# Tuning an antibody Fv against a DUF2922 domain-containing protein

Target, the DUF2922 domain-containing protein from Anaerococcus porci: MENRKLKLGFKDDFNKSKTISVDYPKVDLNNQEIRTAMDKIIESKVIETKDGKISKVDKAYIERVSRDEINVNEII

Starting Fv, numbered sequentially along each chain: VH: QVQLQQWGAGLLKPSETLSLTCGVYGESLRNHLWSWVRQPPGKRLEWIGEISHSGIAKYHPSLKSRVTISLDMSKNQFSLNLTSVTAADTAVYFCARETIDQGFAFDPWGQGTLVTVSS VL: DIQMTQSPSFVSASVGDRVTITCRASQGIGFLLAWYQQKPGKAPKLVIYAASNLQSGVPSRFSGSGSGTEFTLTISSLQPEDFATYYCQHTISNYSFGQGTKLEIK

This is the structural model for those sequences.
């Protein structure tokens, strides 16, 4: 089973980081459309670090997590 | 659970100012954007504008000259003023939370207020 | 401005039917699309966010797909409570909504 999240990374003017997760993004993401969403977050001034407001884009990535469950309760 | 409740006068004469308030219960105004949307009778939904807790607002270009959205952090409320109303402004008005981590989708919504501008 | 066009504008269907509603954007909107259900006299209710994510509390018979300029909402087996008007919305800029698709019982 694979779970996917879109991670949007930002920094404030003091180079402190903040990351926002968007649940279950589409596979074929247009990078400019992702950047548009990130710029919108910055312009809104809605997200803060303890040192100030988010001011610049850092990075974006898709985080994929899969689990292969190992049955540790089976006795031979 | 987050709930939005809205109130304000629903019957206006032409040239008056529409004034609605939305109270947010169950969370702070921080971390999301807060929007007003309207729906004229039989027509599609129309976004009016949004505001963040820092006081930064954006408005639909067609309404920008007449609309003001503001907030009161101490009461956990945000408000809509629309000046110089006409019959074209008759609609059901909704407030909504614009949920950033859900791709800016609107959830939840207020219950709606029918605003009628008389002829 | 990004314009949103839904098709069809009207669906007549029976309980148990599979229904697909299409939403087309006049330019690329990536994954920034939401689907709403609205019943008469009520506020819209979020069904799908970010093109394909099912909102909490929404039945799994609802699904969303697409990216860029073309998106679909699918209801795999209609239930009586699903008869409503459905709207798509882009969430990039001016938050334009589609004109709606009214789903009625046949």
């Amino acid at each position: 089973m694979e779970n996917r999240k879109l991670k949007l990374g930002f920094k404030d003017d003091f180079n402190k980081s903040k990351t926002i997760s968007v649940d279950y993004p589409k596979v074929d993401l247009n990078n400019q459309e992702i950047r548009t969403a990130m710029d919108k977050i910055i312009e809104s001034k809605v997200i803060e670090t303890k040192d100030g407001k988010i001011s610049k884009v850092d990075k974006a990535y898709i985080e994929r997590v899969s689990r292969d469950e190992i049955n540790v309760n089976e006795i031979i | 659970q987050v709930q939005l409740q809205q109130w304000g006068a629903g019957l206006l004469k032409p040239s008056e100012t529409l004034s609605l308030t939305c109270g947010v219960y169950g969370e702070s105004l921080r971390n999301h954007l807060w929007s007003w949307v309207r729906q004229p009778p039989g027509k599609r939904l129309e976004w009016i504008g949004e505001i963040s807790h820092s006081g930064i607002a954006k408005y639909h270009p067609s309404l920008k000259s007449r609309v003001t959205i503001s907030l009161d952090m101490s009461k956990n409320q945000f408000s809509l003023n629309l000046t110089s109303v006409t019959a074209a402004d008759t609609a059901v008005y909704f407030c909504a939370r614009e949920t950033i981590d859900q791709g800016f989708a609107f959830d939840p919504w207020g219950q709606g207020t029918l605003v009628t501008v008389s002829s | 401005d990004i314009q949103m066009t839904q098709s069809p504008s009207f669906v007549s269907a029976s309980v148990g039917d599979r229904v697909t509603i299409t939403c087309r954007a006049s330019q690329g909107i990536g994954f920034l699309l939401a689907w709403y259900q609205q019943k008469p006299g009520k506020a819209p209710k979020l069904v799908i966010y970010a093109a394909s994510n099912l909102q909490s509390g929404v039945p799994s018979r609802f699904s969303g797909s697409g990216s860029g300029t073309e998106f679909t909402l699918t209801i795999s087996s209609l239930q009586p409570e699903d008869f409503a008007t459905y709207y798509c919305q882009h969430t990039i800029s001016n938050y334009s909504f589609g004109q709606g698709t009214k789903l009625e019982i046949k």

All structures and binding changes here are computed by a model rather than measured.

## 1. Light S52->G

According to the prediction, the light S52->G variant binds no differently from the starting design, which is retained. This CDR-L2 serine only grazes target K26, as does glycine, so there is little to lose.

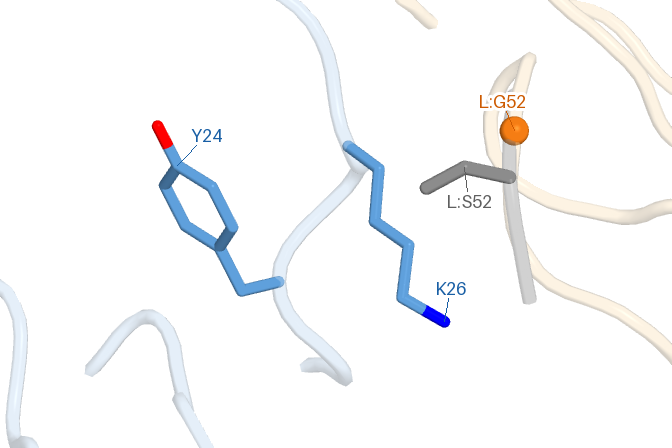
Light S52->G near target Y24 and K26, with the old side chain gray, the new one orange and target residues blue. Here and below, any dashes link polar atoms that lie close in one sampled model; only those that persist from model to model count as bonds in the text.

## 2. Heavy H32->Y

There is reason to expect that heavy H32->Y makes binding neither stronger nor weaker. Either ring in CDR-H1 merely brushes target V46. Elsewhere, heavy D101 gains a backbone hydrogen bond with target D23 while light N53 loses its hold there. Histidine stays.

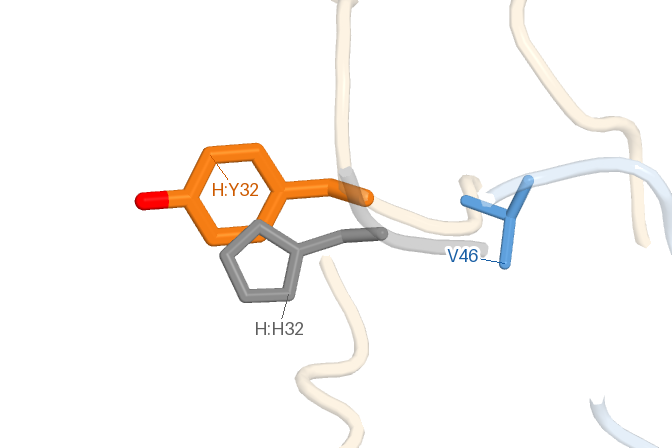
Heavy H32->Y beside target V46.

## 3. Heavy H53->W

Heavy H53->W probably makes no difference to predicted binding. In CDR-H2, histidine rests against target V46, while tryptophan also hydrogen-bonds to its backbone and reaches target E48. Contacts lost by heavy S52 and light N53 may offset these gains, and the swap is dropped.

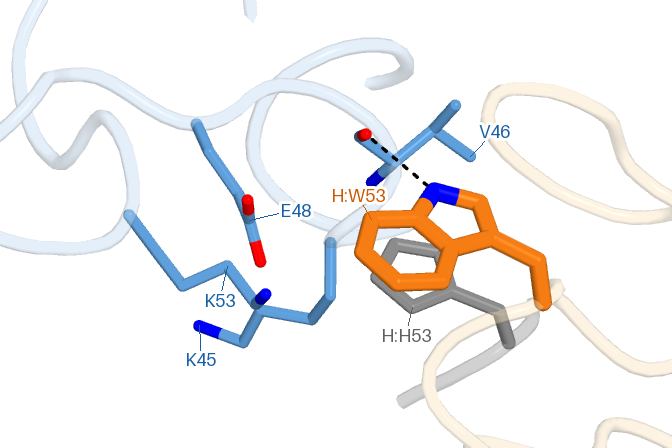
Heavy H53->W among target K45, V46, E48 and K53.

## 4. Heavy S52->N

According to the prediction, the heavy S52->N variant binds far better than the starting design, and it becomes the best design so far. The CDR-H2 serine hydrogen-bonds to the backbone of target S44 and leans on V46. Asparagine gives up that packing but bonds to the backbone of both S44 and K45.

Its longer amide side chain plausibly anchors this target loop more securely. Other shifts may contribute: heavy S54 now bonds to target K53, and light F31 moves from target L6 to E33.

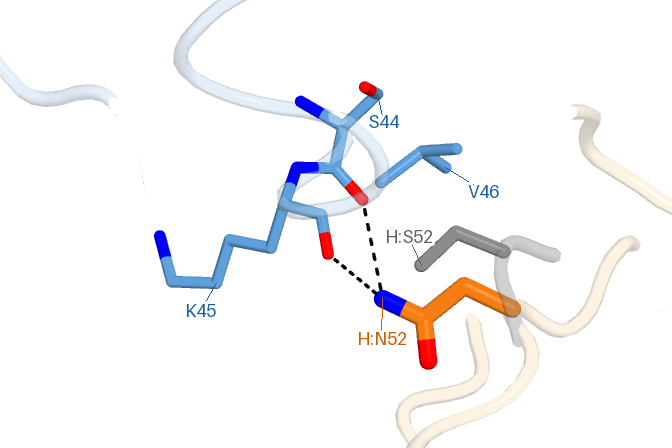
Heavy S52->N beside target S44, K45 and V46.

## 5. Light N53->D

There is reason to expect that light N53->D makes binding weaker, so it is discarded. The CDR-L2 asparagine hydrogen-bonds to the backbone of target D23. Aspartate has a similar shape but loses that bond and brings a negative charge close to D23, making repulsion a likely cause.

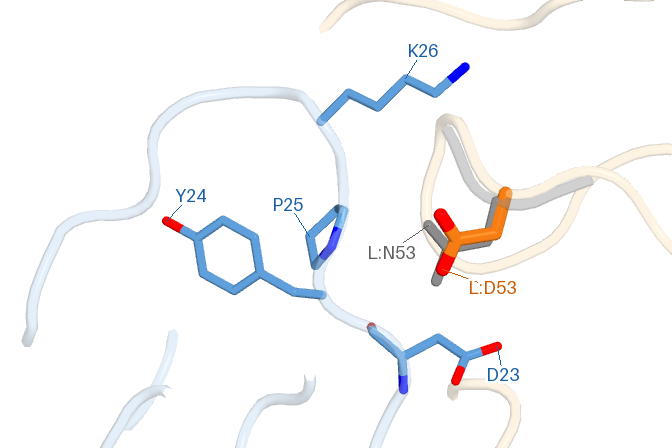
Light N53->D near target D23, Y24, P25 and K26.

## 6. Heavy G103->L

Heavy G103->L probably improves binding in the model, and it joins heavy S52->N in the best design so far. The CDR-H3 glycine has no lasting target contact, whereas leucine sits against V22 on a target strand. Burying these nonpolar surfaces is a plausible source of the gain. Light I92 also trades contact with target T36 for a backbone hydrogen bond to K40, and light Y95 settles against that lysine.

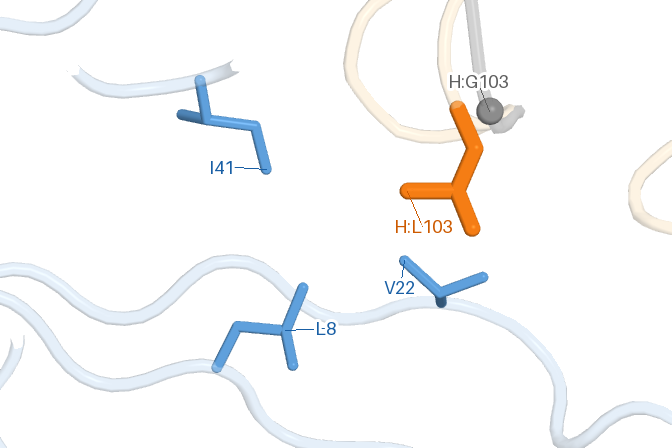
Heavy G103->L near target L8, V22 and I41.

## 7. Light I92->Y

According to the prediction, the light I92->Y variant binds no differently from the best design so far. Tyrosine in CDR-L3 lies against target T36 but forfeits the backbone bond to K40, apparently an even exchange. A salt bridge between heavy K58 and target E43 also disappears. Isoleucine stays.

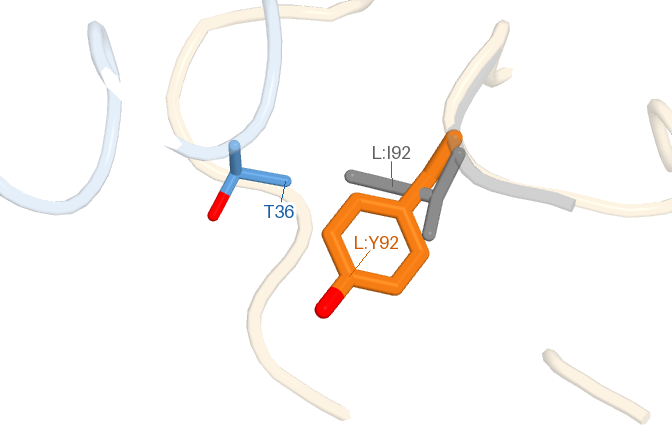
Light I92->Y beside target T36.

## 8. Light S52->N

There is reason to expect that light S52->N makes binding neither stronger nor weaker. Serine by now hydrogen-bonds to the backbone of target K26. Asparagine preserves that bond and touches target P25, but light F31 loses its own P25 contact, perhaps cancelling the gain. The swap is dropped.

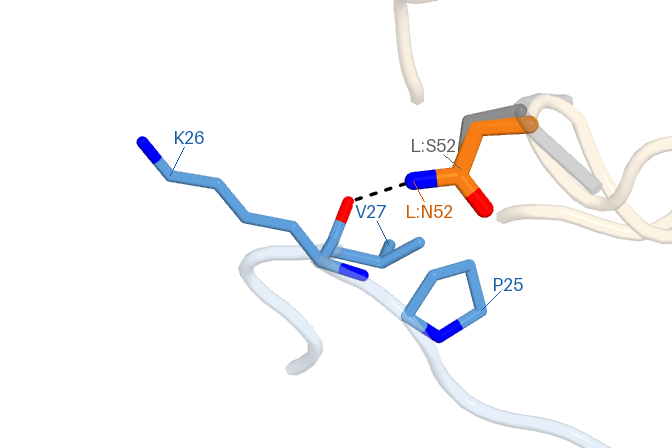
Light S52->N beside target P25, K26 and V27.

## 9. Light S52->G

Light S52->G, now made on the best design so far, probably makes no difference to predicted binding. Glycine loses the bond to target K26 and only skims V27, suggesting that this bond contributes little. Serine is retained.

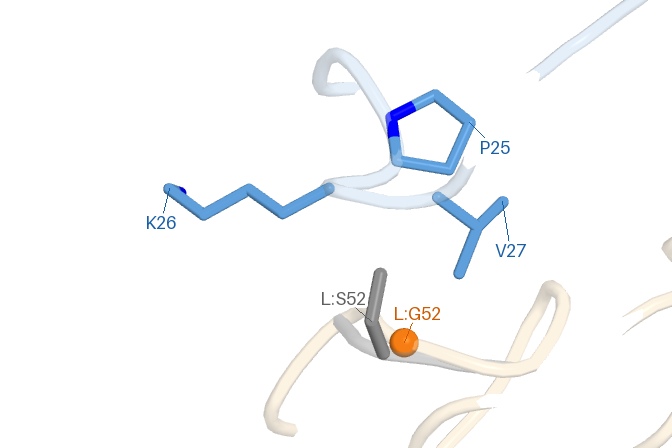
Light S52->G near target P25, K26 and V27.

## 10. Heavy F104->E

According to the prediction, the heavy F104->E variant binds about as well as the best design so far. The CDR-H3 phenylalanine lies against K40 and I41 on a target helix. Glutamate loses I41 but stays against K40 and forms a salt bridge with it, so charge pairing may compensate for lost nonpolar contact. Phenylalanine stays.

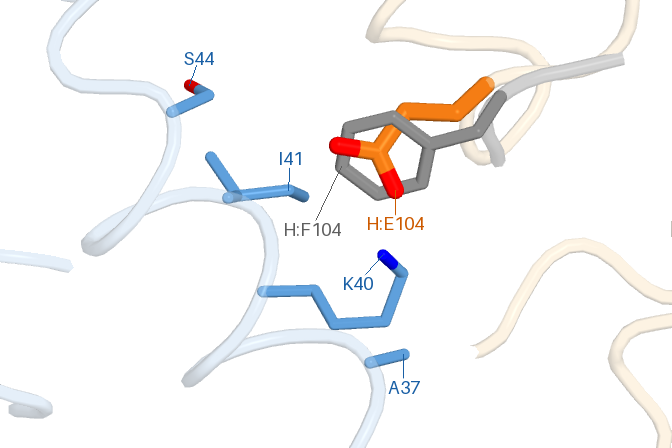
Heavy F104->E facing target A37, K40, I41 and S44.

## 11. Light S52->A

There is reason to expect that light S52->A leaves binding unchanged, and it is not kept. Without a hydroxyl, alanine loses the bond to target K26 and only brushes P25, K26 and V27. Light Y49 also loses its hydrogen bond to target D23, without evident cost.

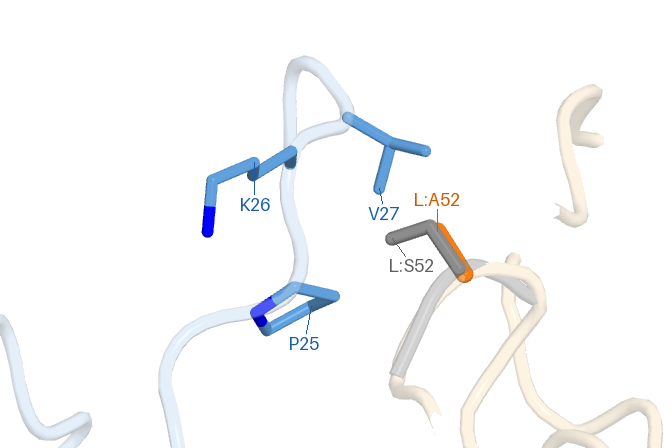
Light S52->A near target P25, K26 and V27.

## 12. Heavy L33->V

Heavy L33->V probably has no effect on predicted binding. Leucine in CDR-H1 nestles against target S44 and V46, which the shorter valine scarcely reaches. Heavy F104 picks up contact with S44, possibly compensating. Leucine remains.

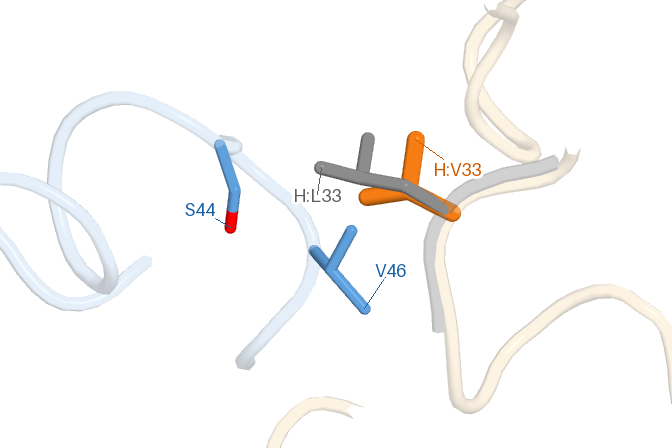
Heavy L33->V beside target S44 and V46.

## 13. Light N53->G

According to the prediction, the light N53->G variant binds no differently from the best design so far and is set aside. Glycine gives up asparagine's hydrogen bond and its contacts with target D23 and P25, while light Y49 switches to the D23 backbone. Since removing the side chain is tolerated, aspartate's earlier penalty more likely reflects its charge than the missing bond.

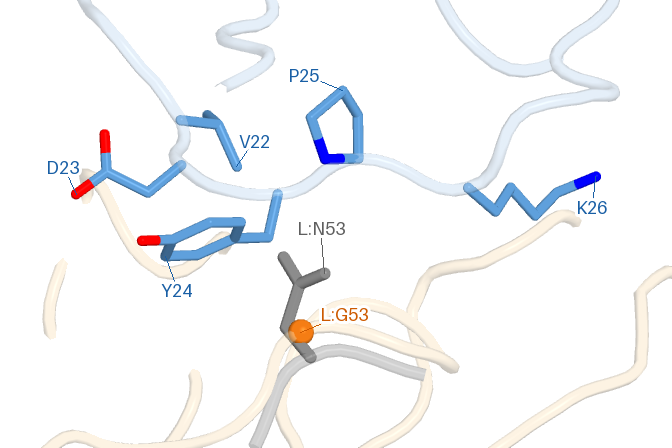
Light N53->G near target D23, Y24 and P25.

## 14. Heavy R30->N

There is reason to expect that heavy R30->N makes binding neither stronger nor weaker. The CDR-H1 arginine forms a salt bridge with target E48, while asparagine finds no stable partner. Surface salt bridges often add little because water competes for both charges, which may apply here. Arginine stays.

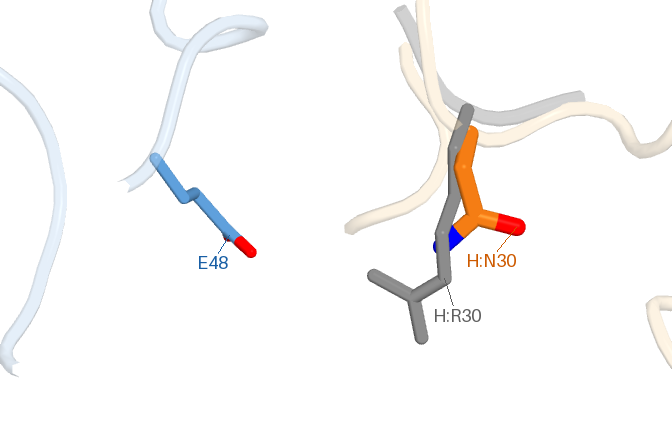
Heavy R30->N near target E48.

## 15. Light Y49->T

Light Y49->T probably impairs binding in the model and is discarded. This framework tyrosine hydrogen-bonds to target D23, whereas the shorter threonine makes no sustained target contact. The heavy K58 salt bridge also goes. Both interactions vanish in other candidates without penalty, so the contacts leave the decline partly unexplained. The ring itself may support the neighboring loops.

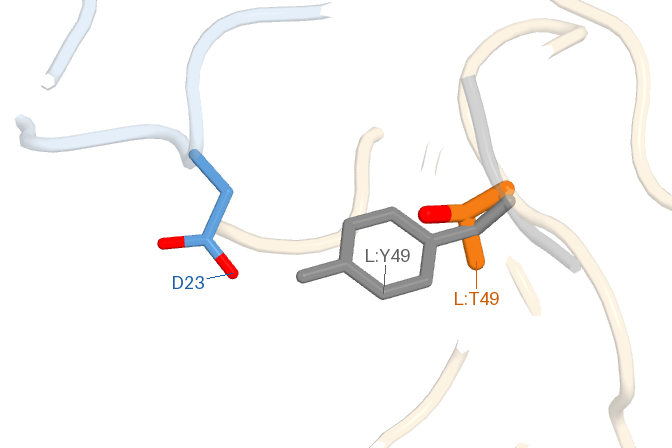
Light Y49->T near target D23.

## 16. Light G30->Q

According to the prediction, the light G30->Q variant binds on a par with the best design so far. Glycine in CDR-L1 hardly meets target E33, while glutamine lies against E33 and T36 and hydrogen-bonds to T36. Losing both the heavy K58 salt bridge and the light Y49 bond may offset this. Glycine stays.

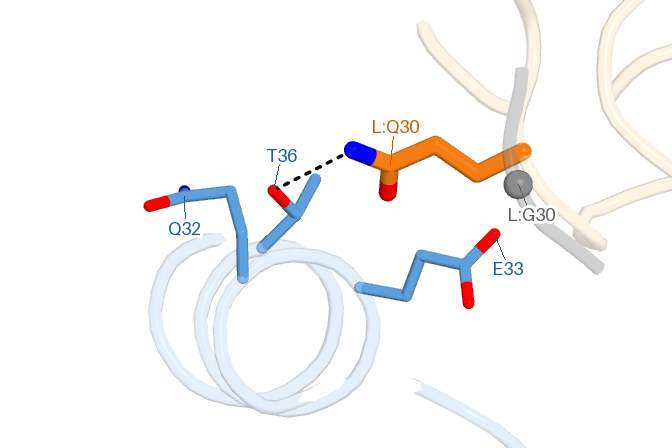
Light G30->Q beside target Q32, E33 and T36.

## 17. Light F31->L

There is reason to expect that light F31->L leaves binding much the same, so it is not adopted. The CDR-L1 phenylalanine spans target P25, L29 and E33, while leucine keeps only L29. New contacts, heavy L103 with target A37 and heavy H53 with target E48, may make up the difference.

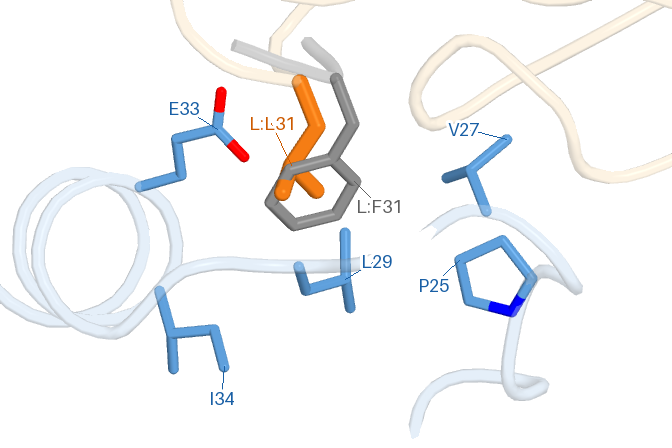
Light F31->L among target P25, L29 and E33.

## The resulting design

The best design overall carries heavy S52->N + heavy G103->L. It is predicted to bind far better than the start, with a confidently modelled interface.

Final sequence: VH: QVQLQQWGAGLLKPSETLSLTCGVYGESLRNHLWSWVRQPPGKRLEWIGEINHSGIAKYHPSLKSRVTISLDMSKNQFSLNLTSVTAADTAVYFCARETIDQLFAFDPWGQGTLVTVSS VL: DIQMTQSPSFVSASVGDRVTITCRASQGIGFLLAWYQQKPGKAPKLVIYAASNLQSGVPSRFSGSGSGTEFTLTISSLQPEDFATYYCQHTISNYSFGQGTKLEIK

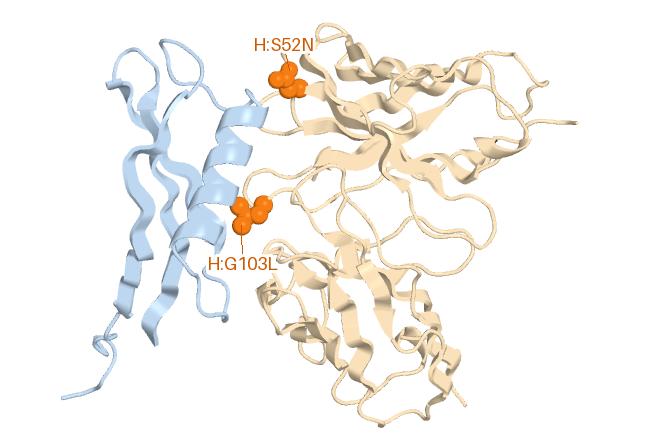
The whole final complex, with the target pale blue, the binder pale orange and side chains that differ from the start as orange spheres.

## What this target wants

The predictions favor asparagine at heavy 52, where its amide can bond to the backbone of target S44 and K45, and a nonpolar side chain such as leucine at heavy 103, against target V22. Around these, heavy I100 covers target I41, V46 and I47, and light Y95 engages target K40, though neither binder position is varied here.

Near target D23, the predictions favor keeping tyrosine at light 49 rather than shrinking it to threonine, and avoiding negative charge at light 53, where asparagine and glycine both serve.

Other positions are more forgiving. Heavy 104 accepts either an aromatic ring or a glutamate against target K40, light 52 tolerates several small side chains, and the salt bridges to target E43 and E48 appear dispensable. Larger side chains at heavy 53 and light 30 add contacts without improving predicted binding, so extra contact alone is a poor guide.